# Side-chain changes in a minibinder for an anti-sigma factor antagonist

The target is an anti-sigma factor antagonist from an unclassified Streptomyces.

Target sequence: MSSNVAQENVTDGPDGLVAVTTVTGDLDAGTAPAVYRRALQAISRSPLLVLDLAGTTFCDSSGFNALLRLRRRAEESGGHVALAGPPAQVTRLLTLTGGNVIFPVYSDVAEARAGLLSRAGT

Starting binder sequence: MRFLPVLFRVGGRILLLVYDLREDRLVAAYDYSRPGRPRPVDPESAEPELSAAQRDFIENFKEAYLR

Co-folded model of the target and the binder:
Amino acid sequence: MSSNVAQENVTDGPDGLVAVTTVTGDLDAGTAPAVYRRALQAISRSPLLVLDLAGTTFCDSSGFNALLRLRRRAEESGGHVALAGPPAQVTRLLTLTGGNVIFPVYSDVAEARAGLLSRAGT
Amino acid sequence: MRFLPVLFRVGGRILLLVYDLREDRLVAAYDYSRPGRPRPVDPESAEPELSAAQRDFIENFKEAYLR
């Protein structure tokens, strides 16, 4: 089963370029490297990145660390990372750690995309 | 924030370590493997589980949060 492997989606819609990386399954030490590499590829095409977490079943500090590393890389390119649709366990982790201050969190990809474009001044 | 929860899966368990960012030490630990009530673990017994990977997370978190 490869549900723990992130899949890259790049959105080339008319309102600008926003990359979307979808996570399914666990985001932990075993899966975080693959998620990081795929999302980094997405950042190379657009520094505005949405991480779609709606299919995430578990996230631990290794997974969260990958998100922190992606945020730094996106910001080095003048961009931002937003989180879309984190399920209850992930939302609780973000709240407990203050991660919801570090990352903008939206209910779904569409809202995250709109939020990132607003932050970029478009 | 002062107390950072460090959550990770190890040896078939899920551990929640509470790390004091001011004193740079572990102050509590819990076995969080099953839903419901976490089971306290002696933090000194859990200290070896705070590996290089978890310390990397702590450092990256500090950088992101304090910046």

All structures and outcomes here are computed predictions, and none has been measured in an experiment.

## Variant 1

What do p.Asn60Gln and p.Phe61Met do to the binder's second helix? Its Asn60 hydrogen-bonds to target Asn65 and Arg72 and touches Leu68, while its Phe61 rests against target Phe64, Thr97 and Ile102.

The variant ranks worse than the starting design. The binder shifts, its Gln60 finds no steady partner, and its Met61 only grazes target Asn65. Lost hydrogen bonds or lost aromatic packing could each be responsible.

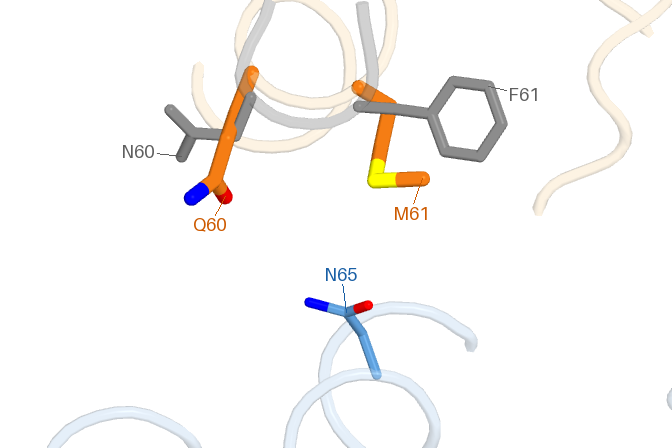
Close-up of p.Phe61Met and p.Asn60Gln near target Asn65, with the old binder laid onto the new pose, old side chains gray, new ones orange and target residues blue. Here and below, any dashes link polar atoms that lie close in one sampled model; the text counts only contacts that most of the models share.

## Variant 2

What if p.Phe61Met comes with p.Gln54Asp? In the same helix as Phe61 with its hydrophobic contacts, binder Gln54 just brushes target Ser62.

This pair scores far below the starting design. Binder Asp54 hydrogen-bonds to target Ser62 but sits near target Asp60, and binder Met61 scarcely reaches target Leu68. Repulsion between the aspartates may add to the cost of losing the ring.

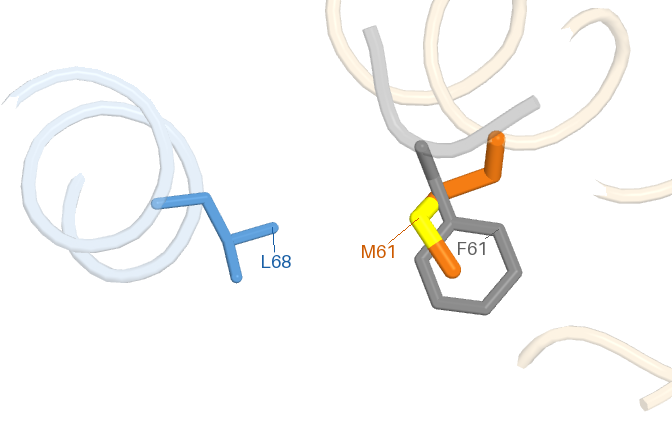
The p.Phe61Met change beside target Leu68, with the old binder laid onto the new pose.

## Variant 3

How do p.Met1Phe, p.Leu7Ile, p.Arg9Gln and p.Tyr65Met fare together? Binder Met1 and Tyr65 touch target Thr97 and Ile102, respectively. In the binder's first strand, Leu7 touches target Asp60 and hydrogen-bonds to Ser61, while Arg9 forms salt bridges with target Asp26 and Asp28.

They come out far behind the starting design in the prediction. No reliable pose emerges. Removing a positive charge beside the target's aspartates is a plausible cause, though it is not isolated.

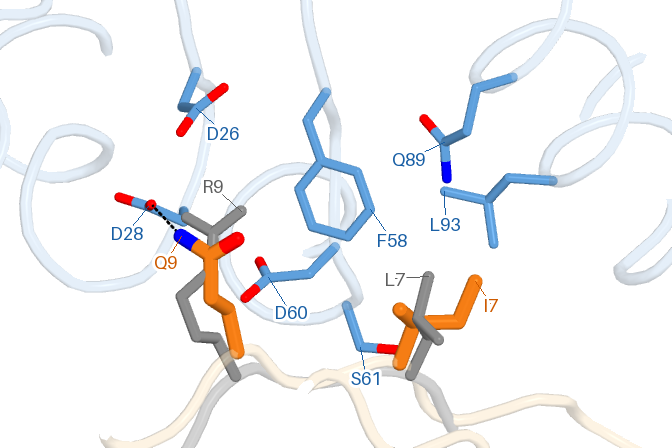
The p.Leu7Ile and p.Arg9Gln changes with target Asp26, Asp28, Phe58, Asp60 and Ser61.

## Variant 4

What follows from p.Met1Phe and p.Ala64Leu? The binder's N-terminal Met1 lies against target Thr97, and Ala64, in its second helix, against target Ile102.

The variant is predicted to bind more tightly and becomes the best design so far, so both changes carry forward. Binder Leu64 meets target Leu68, while binder Phe1 has no stable contact. Binder Asp56 gains a salt bridge to target Arg69, though binder Phe61 leaves target Phe64. The larger leucine may cover hydrophobic surface better, but neither change is tested alone.

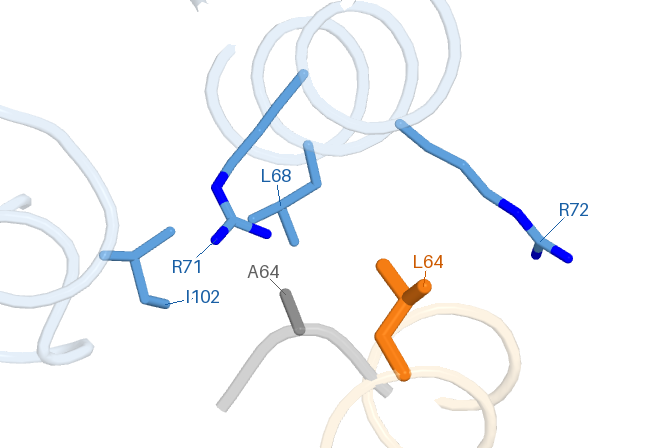
The p.Ala64Leu change among target Leu68, Arg71, Arg72 and Ile102.

## Variant 5

How does the second helix respond to p.Phe57Tyr and p.Phe61Met? Binder Phe57 sits against target Ser61, Phe64 and Asn65, and binder Phe61 now only skims target Leu68 and Thr97.

The result ranks worse than the best design so far. In a shifted pose, binder Tyr57 touches target Ser61, Ser62 and Asn65, binder Met61 has no lasting contact, and binder Asp56 loses its bonds to target Asn65 and Arg69. The phenylalanines may help seat the helix.

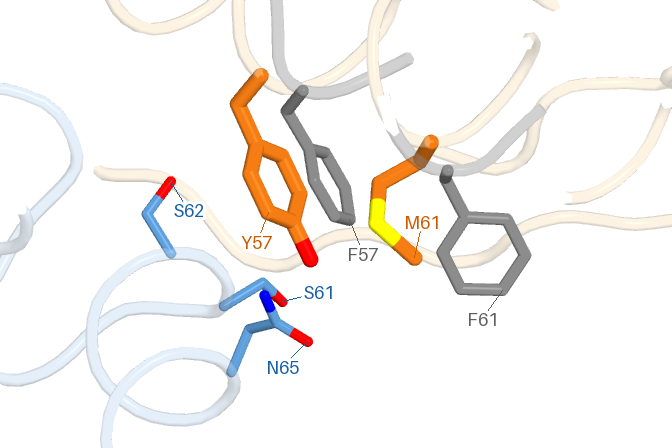
The p.Phe57Tyr and p.Phe61Met changes near target Ser61, Ser62 and Asn65, with the old binder laid onto the new pose.

## Variant 6

What comes of p.Pro5Lys, p.Ala53Arg, p.Asp56Asn and p.Asn60His? In the binder's first strand, Pro5 touches target Leu96. In its second helix, Ala53 grazes target Ala29 and Ser62, while Asp56 and Asn60 both engage target Asn65 and Arg69.

Binding is predicted to be much weaker. The binder moves, with its Lys5 brushing target Ser61 and its Arg53 resting on target Ala29. Its Asn56 and His60 lack steady partners, so the loss of polar bonds along the helix may contribute.

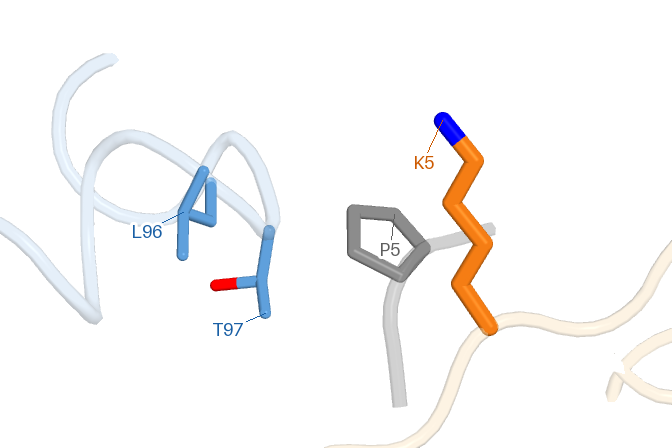
The p.Pro5Lys change with target Leu96 and Thr97.

## Variant 7

What happens with p.Leu7Ile and p.Phe61Met? Binder Leu7 hydrogen-bonds through its backbone to target Ser61 and touches Leu93, while binder Phe61 lightly meets target Leu68 and Thr97.

The variant scores far below the best design so far. Binder Ile7 keeps the backbone bonds and touches target Leu96, but the pose shifts and binder Met61 makes no steady contact. Every variant with Met61 has fallen behind, which casts suspicion on it without isolating it.

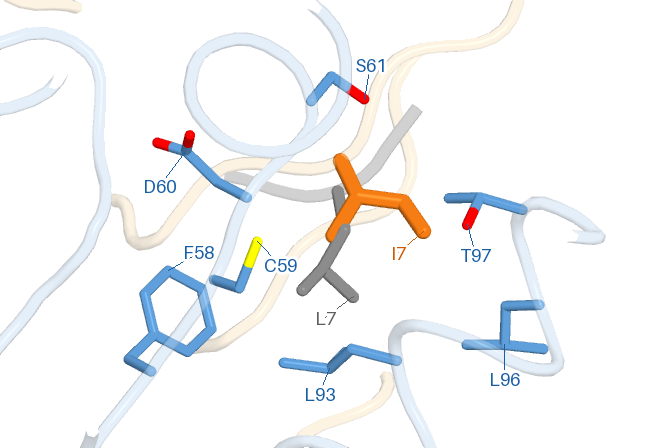
The p.Leu7Ile change near target Ser61, Leu93, Leu96 and Thr97.

## Variant 8

Where do p.Gln54Asp and p.Phe57Tyr lead? Binder Gln54 has no regular partner at this stage, whereas binder Phe57 lies against target Ser61, Phe64 and Asn65.

The pair ranks far worse, and the binder cannot be placed with confidence. Its Asp54 might again be repelled by target Asp60, but there are no contacts to confirm this or to clear the tyrosine.

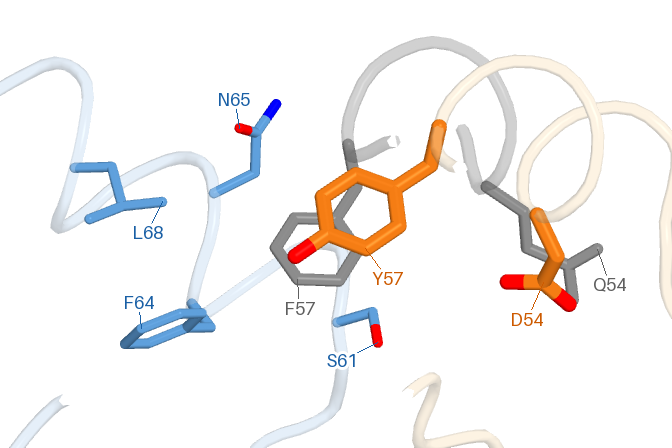
The p.Phe57Tyr and p.Gln54Asp changes with target Ser61, Phe64, Asn65 and Leu68.

## Variant 9

How does p.Leu7Ile combine with p.Asn60Gln? Binder Leu7 contacts target Ser61 and Leu93, and binder Asn60 hydrogen-bonds to target Asn65 and leans on Arg69.

The combination comes out behind in the prediction. Binder Ile7 reaches target Leu93, Leu96 and Thr97 in a shifted pose, but binder Gln60 has no steady contact and binder Asp56 loses its polar bonds. Losses along the helix may outweigh gains along the strand.

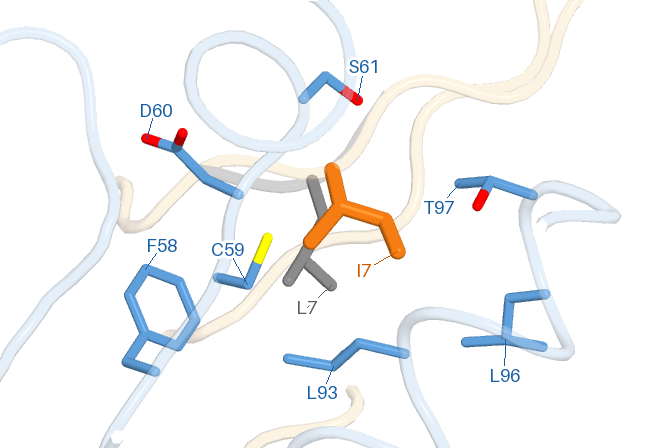
The p.Leu7Ile change among target Asp60, Ser61, Leu93, Leu96 and Thr97.

## Variant 10

What if p.Leu7Ile and p.Asn60Gln are joined by p.Phe1Met and p.Ala53Gly? Binder Leu7 again starts on target Ser61 and Leu93, and binder Asn60 on target Asn65 and Arg69. Binder Phe1 has no stable contact, and binder Ala53 grazes target Ala29 and Ser62.

This variant scores above the best design so far and replaces it, with all four changes kept. The pose shifts, and binder Ile7 fits against target Phe58, Asp60, Leu93, Leu96 and Thr97 while keeping its backbone bonds to Ser61. The backbones of binder Arg34 and Gly36 hydrogen-bond to target Arg92.

Only Met1 and Gly53 distinguish this binder from variant 9, and like its Gln60, neither touches the target steadily. Their effect is presumably indirect, perhaps letting the strand settle more closely.

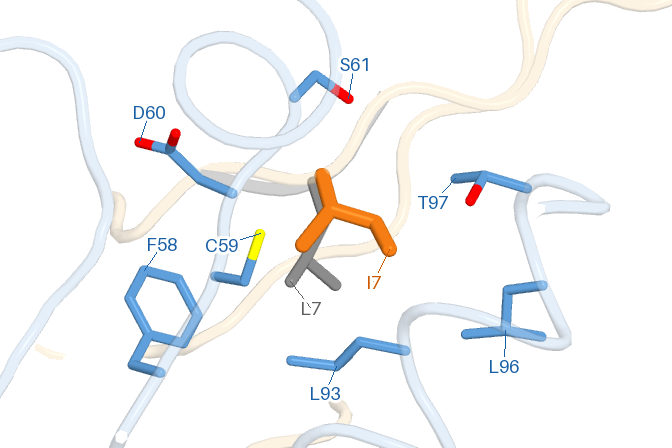
The p.Leu7Ile change with target Phe58, Asp60, Ser61, Leu93, Leu96 and Thr97.

## Variant 11

What do p.Tyr32Val and p.Ser33Thr do in a binder loop? Its Tyr32 lies against target Arg92 and Leu96 and hydrogen-bonds to that arginine through the backbone. Its Ser33 has no steady partner.

Together they are predicted to be helpful, and both enter the best design so far. Binder Val32 keeps the backbone bond and the contact with target Leu96, binder Thr33 stays unengaged, and binder Pro5 gains contact with target Thr97. Beta-branched residues might restrain the loop, but the contacts alone explain little.

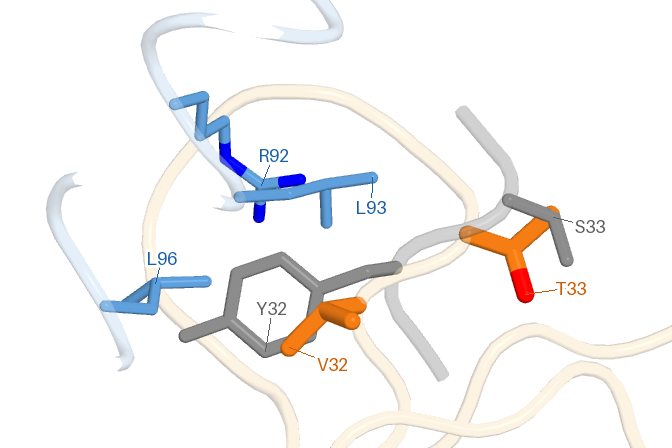
The p.Tyr32Val and p.Ser33Thr changes beside target Arg92, Leu93 and Leu96.

## Variant 12

How does the first strand respond to p.Val6Ala and p.Ile7Gln? Binder Val6 skims target Ser61, while binder Ile7 bonds to that serine and nestles against target Asp60, Leu93, Leu96 and Thr97.

Predicted binding is far weaker, with no dependable pose. A polar amide probably suits the target's leucines poorly, and alanine may also favor the strand less than valine does.

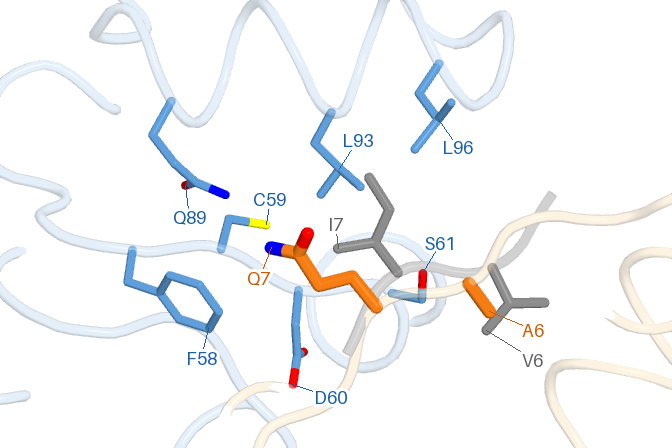
The p.Ile7Gln and p.Val6Ala changes near target Asp60, Ser61, Leu93 and Leu96.

## Variant 13

How do p.Phe57Tyr and p.Phe61Met behave in the current design? Binder Phe57 now touches target Ser61, Ser62 and Asn65, and binder Phe61 also rests on target Asn65.

They rank far worse than the best design so far. Binder Tyr57 loses target Ser62, and binder Met61 holds no steady contact. Poorer packing against the target's helix is a likely reason.

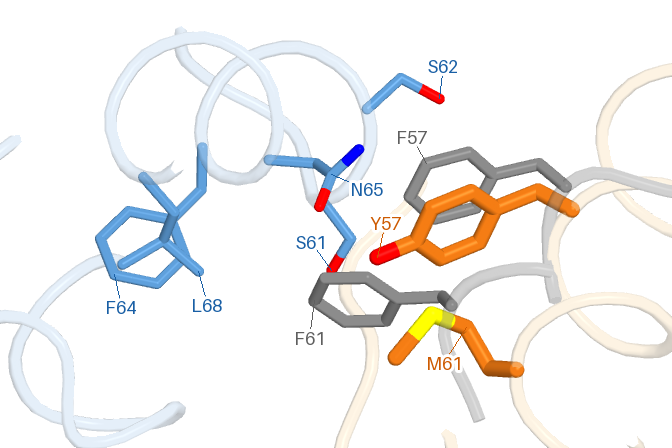
The p.Phe57Tyr and p.Phe61Met changes with target Ser61, Ser62, Phe64, Asn65 and Leu68.

## Variant 14

What about p.Phe3Tyr with p.Phe57Tyr? Phe3, in the binder's first strand, has no consistent target contact, while its Phe57 covers target Ser61, Ser62 and Asn65.

The prediction puts this variant far behind. Binder Tyr3 remains unengaged, and binder Tyr57 retains only target Ser62. The hydroxyl at position 57 may disturb the ring's fit, although an indirect effect of position 3 is possible.

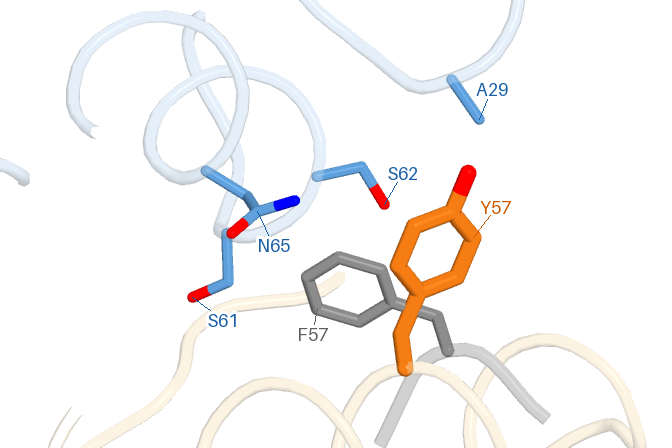
The p.Phe57Tyr change near target Ala29, Ser61, Ser62 and Asn65.

## Variant 15

What results from p.Ile7Phe, p.Val32Tyr, p.Ser45Glu and p.Gln54Phe? Binder Ile7 contacts target Asp60, Ser61, Leu93, Leu96 and Thr97, and binder Val32 contacts target Arg92 and Leu96. Ser45 and Gln54, in the binder's first and second helices, lack steady partners.

The set is predicted to be very harmful and yields no trustworthy pose. Phenylalanine may be too bulky for position 7, but the four changes cannot be disentangled.

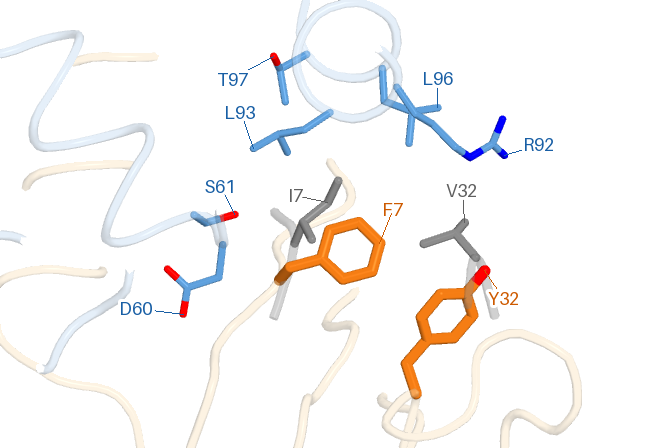
The p.Ile7Phe and p.Val32Tyr changes with target Asp60, Ser61, Arg92, Leu93, Leu96 and Thr97.

## Variant 16

How do p.Phe8Met, p.Arg34Met, p.Phe61Val and p.Tyr65His fare? Binder Phe8 touches target Asp60, and the backbone of binder Arg34 bonds to target Arg92. Binder Phe61 rests on target Asn65, and binder Tyr65 brushes target Phe64 and Leu68.

The variant scores far below the best design so far, and its placement is uncertain. Replacing three large aromatic side chains could undermine the interface or the binder's own fold, though no contacts are available to show which.

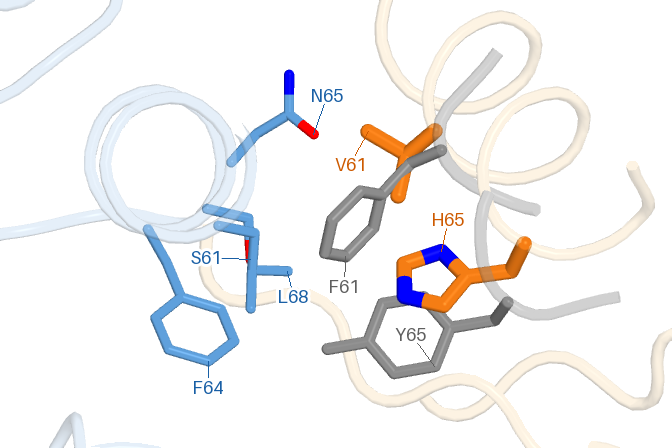
The p.Phe61Val and p.Tyr65His changes near target Ser61, Phe64, Asn65 and Leu68.

## Variant 17

What happens when p.Leu16Glu accompanies p.Phe57Tyr? Leu16, in the binder's second strand, grazes target Leu96, and binder Phe57 sits on target Ser61, Ser62 and Asn65.

This binder is predicted to bind much more weakly. Its Glu16 touches target Leu96 and forms a salt bridge with target Arg92, but its Val32 loses the backbone bond to that arginine. Binder Tyr57 loses target Ser62, and binder Pro5 and Ile7 leave target Thr97. The salt bridge apparently cannot offset these losses.

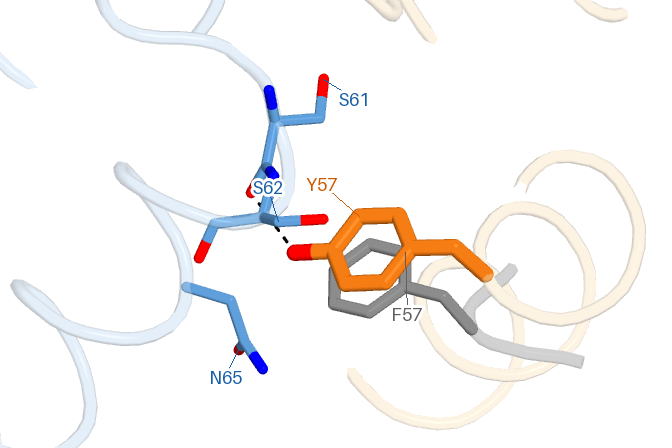
The p.Phe57Tyr change beside target Ser61, Ser62 and Asn65.

## Variant 18

What do p.Ile14Thr and p.Phe57Tyr do together? Ile14, in the binder's second strand, lies against target Phe58, and binder Phe57 against target Ser61, Ser62 and Asn65.

The pair ranks far worse. Both new residues keep those partners, and binder Tyr57 adds a hydrogen bond to the backbone of target Ser61, so the contacts do not explain the drop. Partly burying polar hydroxyls may carry a cost.

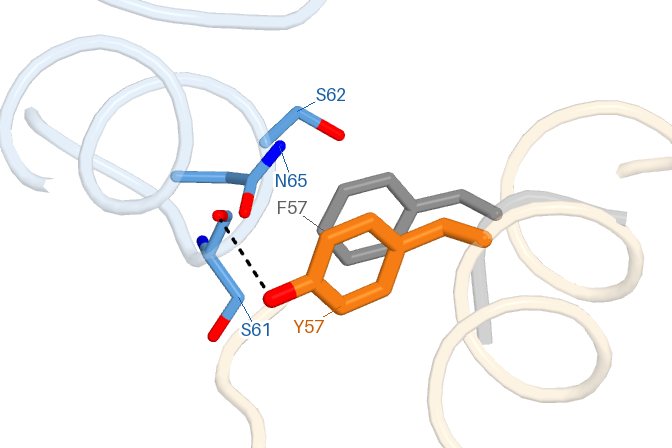
The p.Phe57Tyr change with target Ser61, Ser62 and Asn65.

## The final design

Variant 11 is the best overall. It ranks far better than the starting design, and its interface is predicted with confidence. Relative to the start, it carries p.Leu7Ile, p.Tyr32Val, p.Ser33Thr, p.Ala53Gly, p.Asn60Gln and p.Ala64Leu.

Final binder sequence: MRFLPVIFRVGGRILLLVYDLREDRLVAAYDVTRPGRPRPVDPESAEPELSAGQRDFIEQFKELYLR

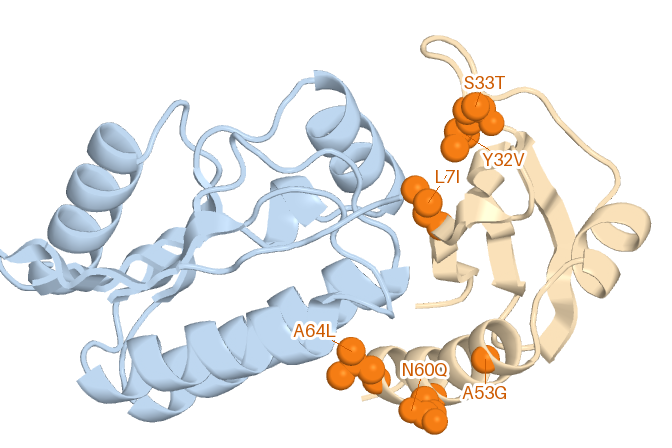
The whole final complex, with the target pale blue, the binder pale orange and the side chains that differ from the start as orange spheres.

## What does this target want from a binder?

The predictions favor a binder strand that pairs with the backbone of target Ser61 and carries a medium-sized aliphatic side chain at position 7, here isoleucine, against target Leu93, Leu96 and Thr97. Alongside it, binder Pro5 meets target Thr97 and binder Phe8 meets target Asp60. The favored designs keep the positive binder Arg9 opposite target Asp26 and the hydrophobic binder Ile14 on target Phe58.

They also favor a binder loop with valine and threonine at positions 32 and 33, whose backbone at 32, 34 and 36 hydrogen-bonds to target Arg92. In the binder's second helix they favor phenylalanine at 57, over target Ser61, Ser62 and Asn65, and at 61, on target Asn65.

The most consistent things to avoid in the binder are tyrosine at 57 and methionine at 61, since every variant with either ranks worse. On thinner evidence, the predictions also disfavor aspartate at 54, glutamine or phenylalanine at 7, and loss of the charge at 9. No change is tried alone, so these preferences are inferred from combinations, and as variants 9 and 10 show, the same changes can fare differently in different company.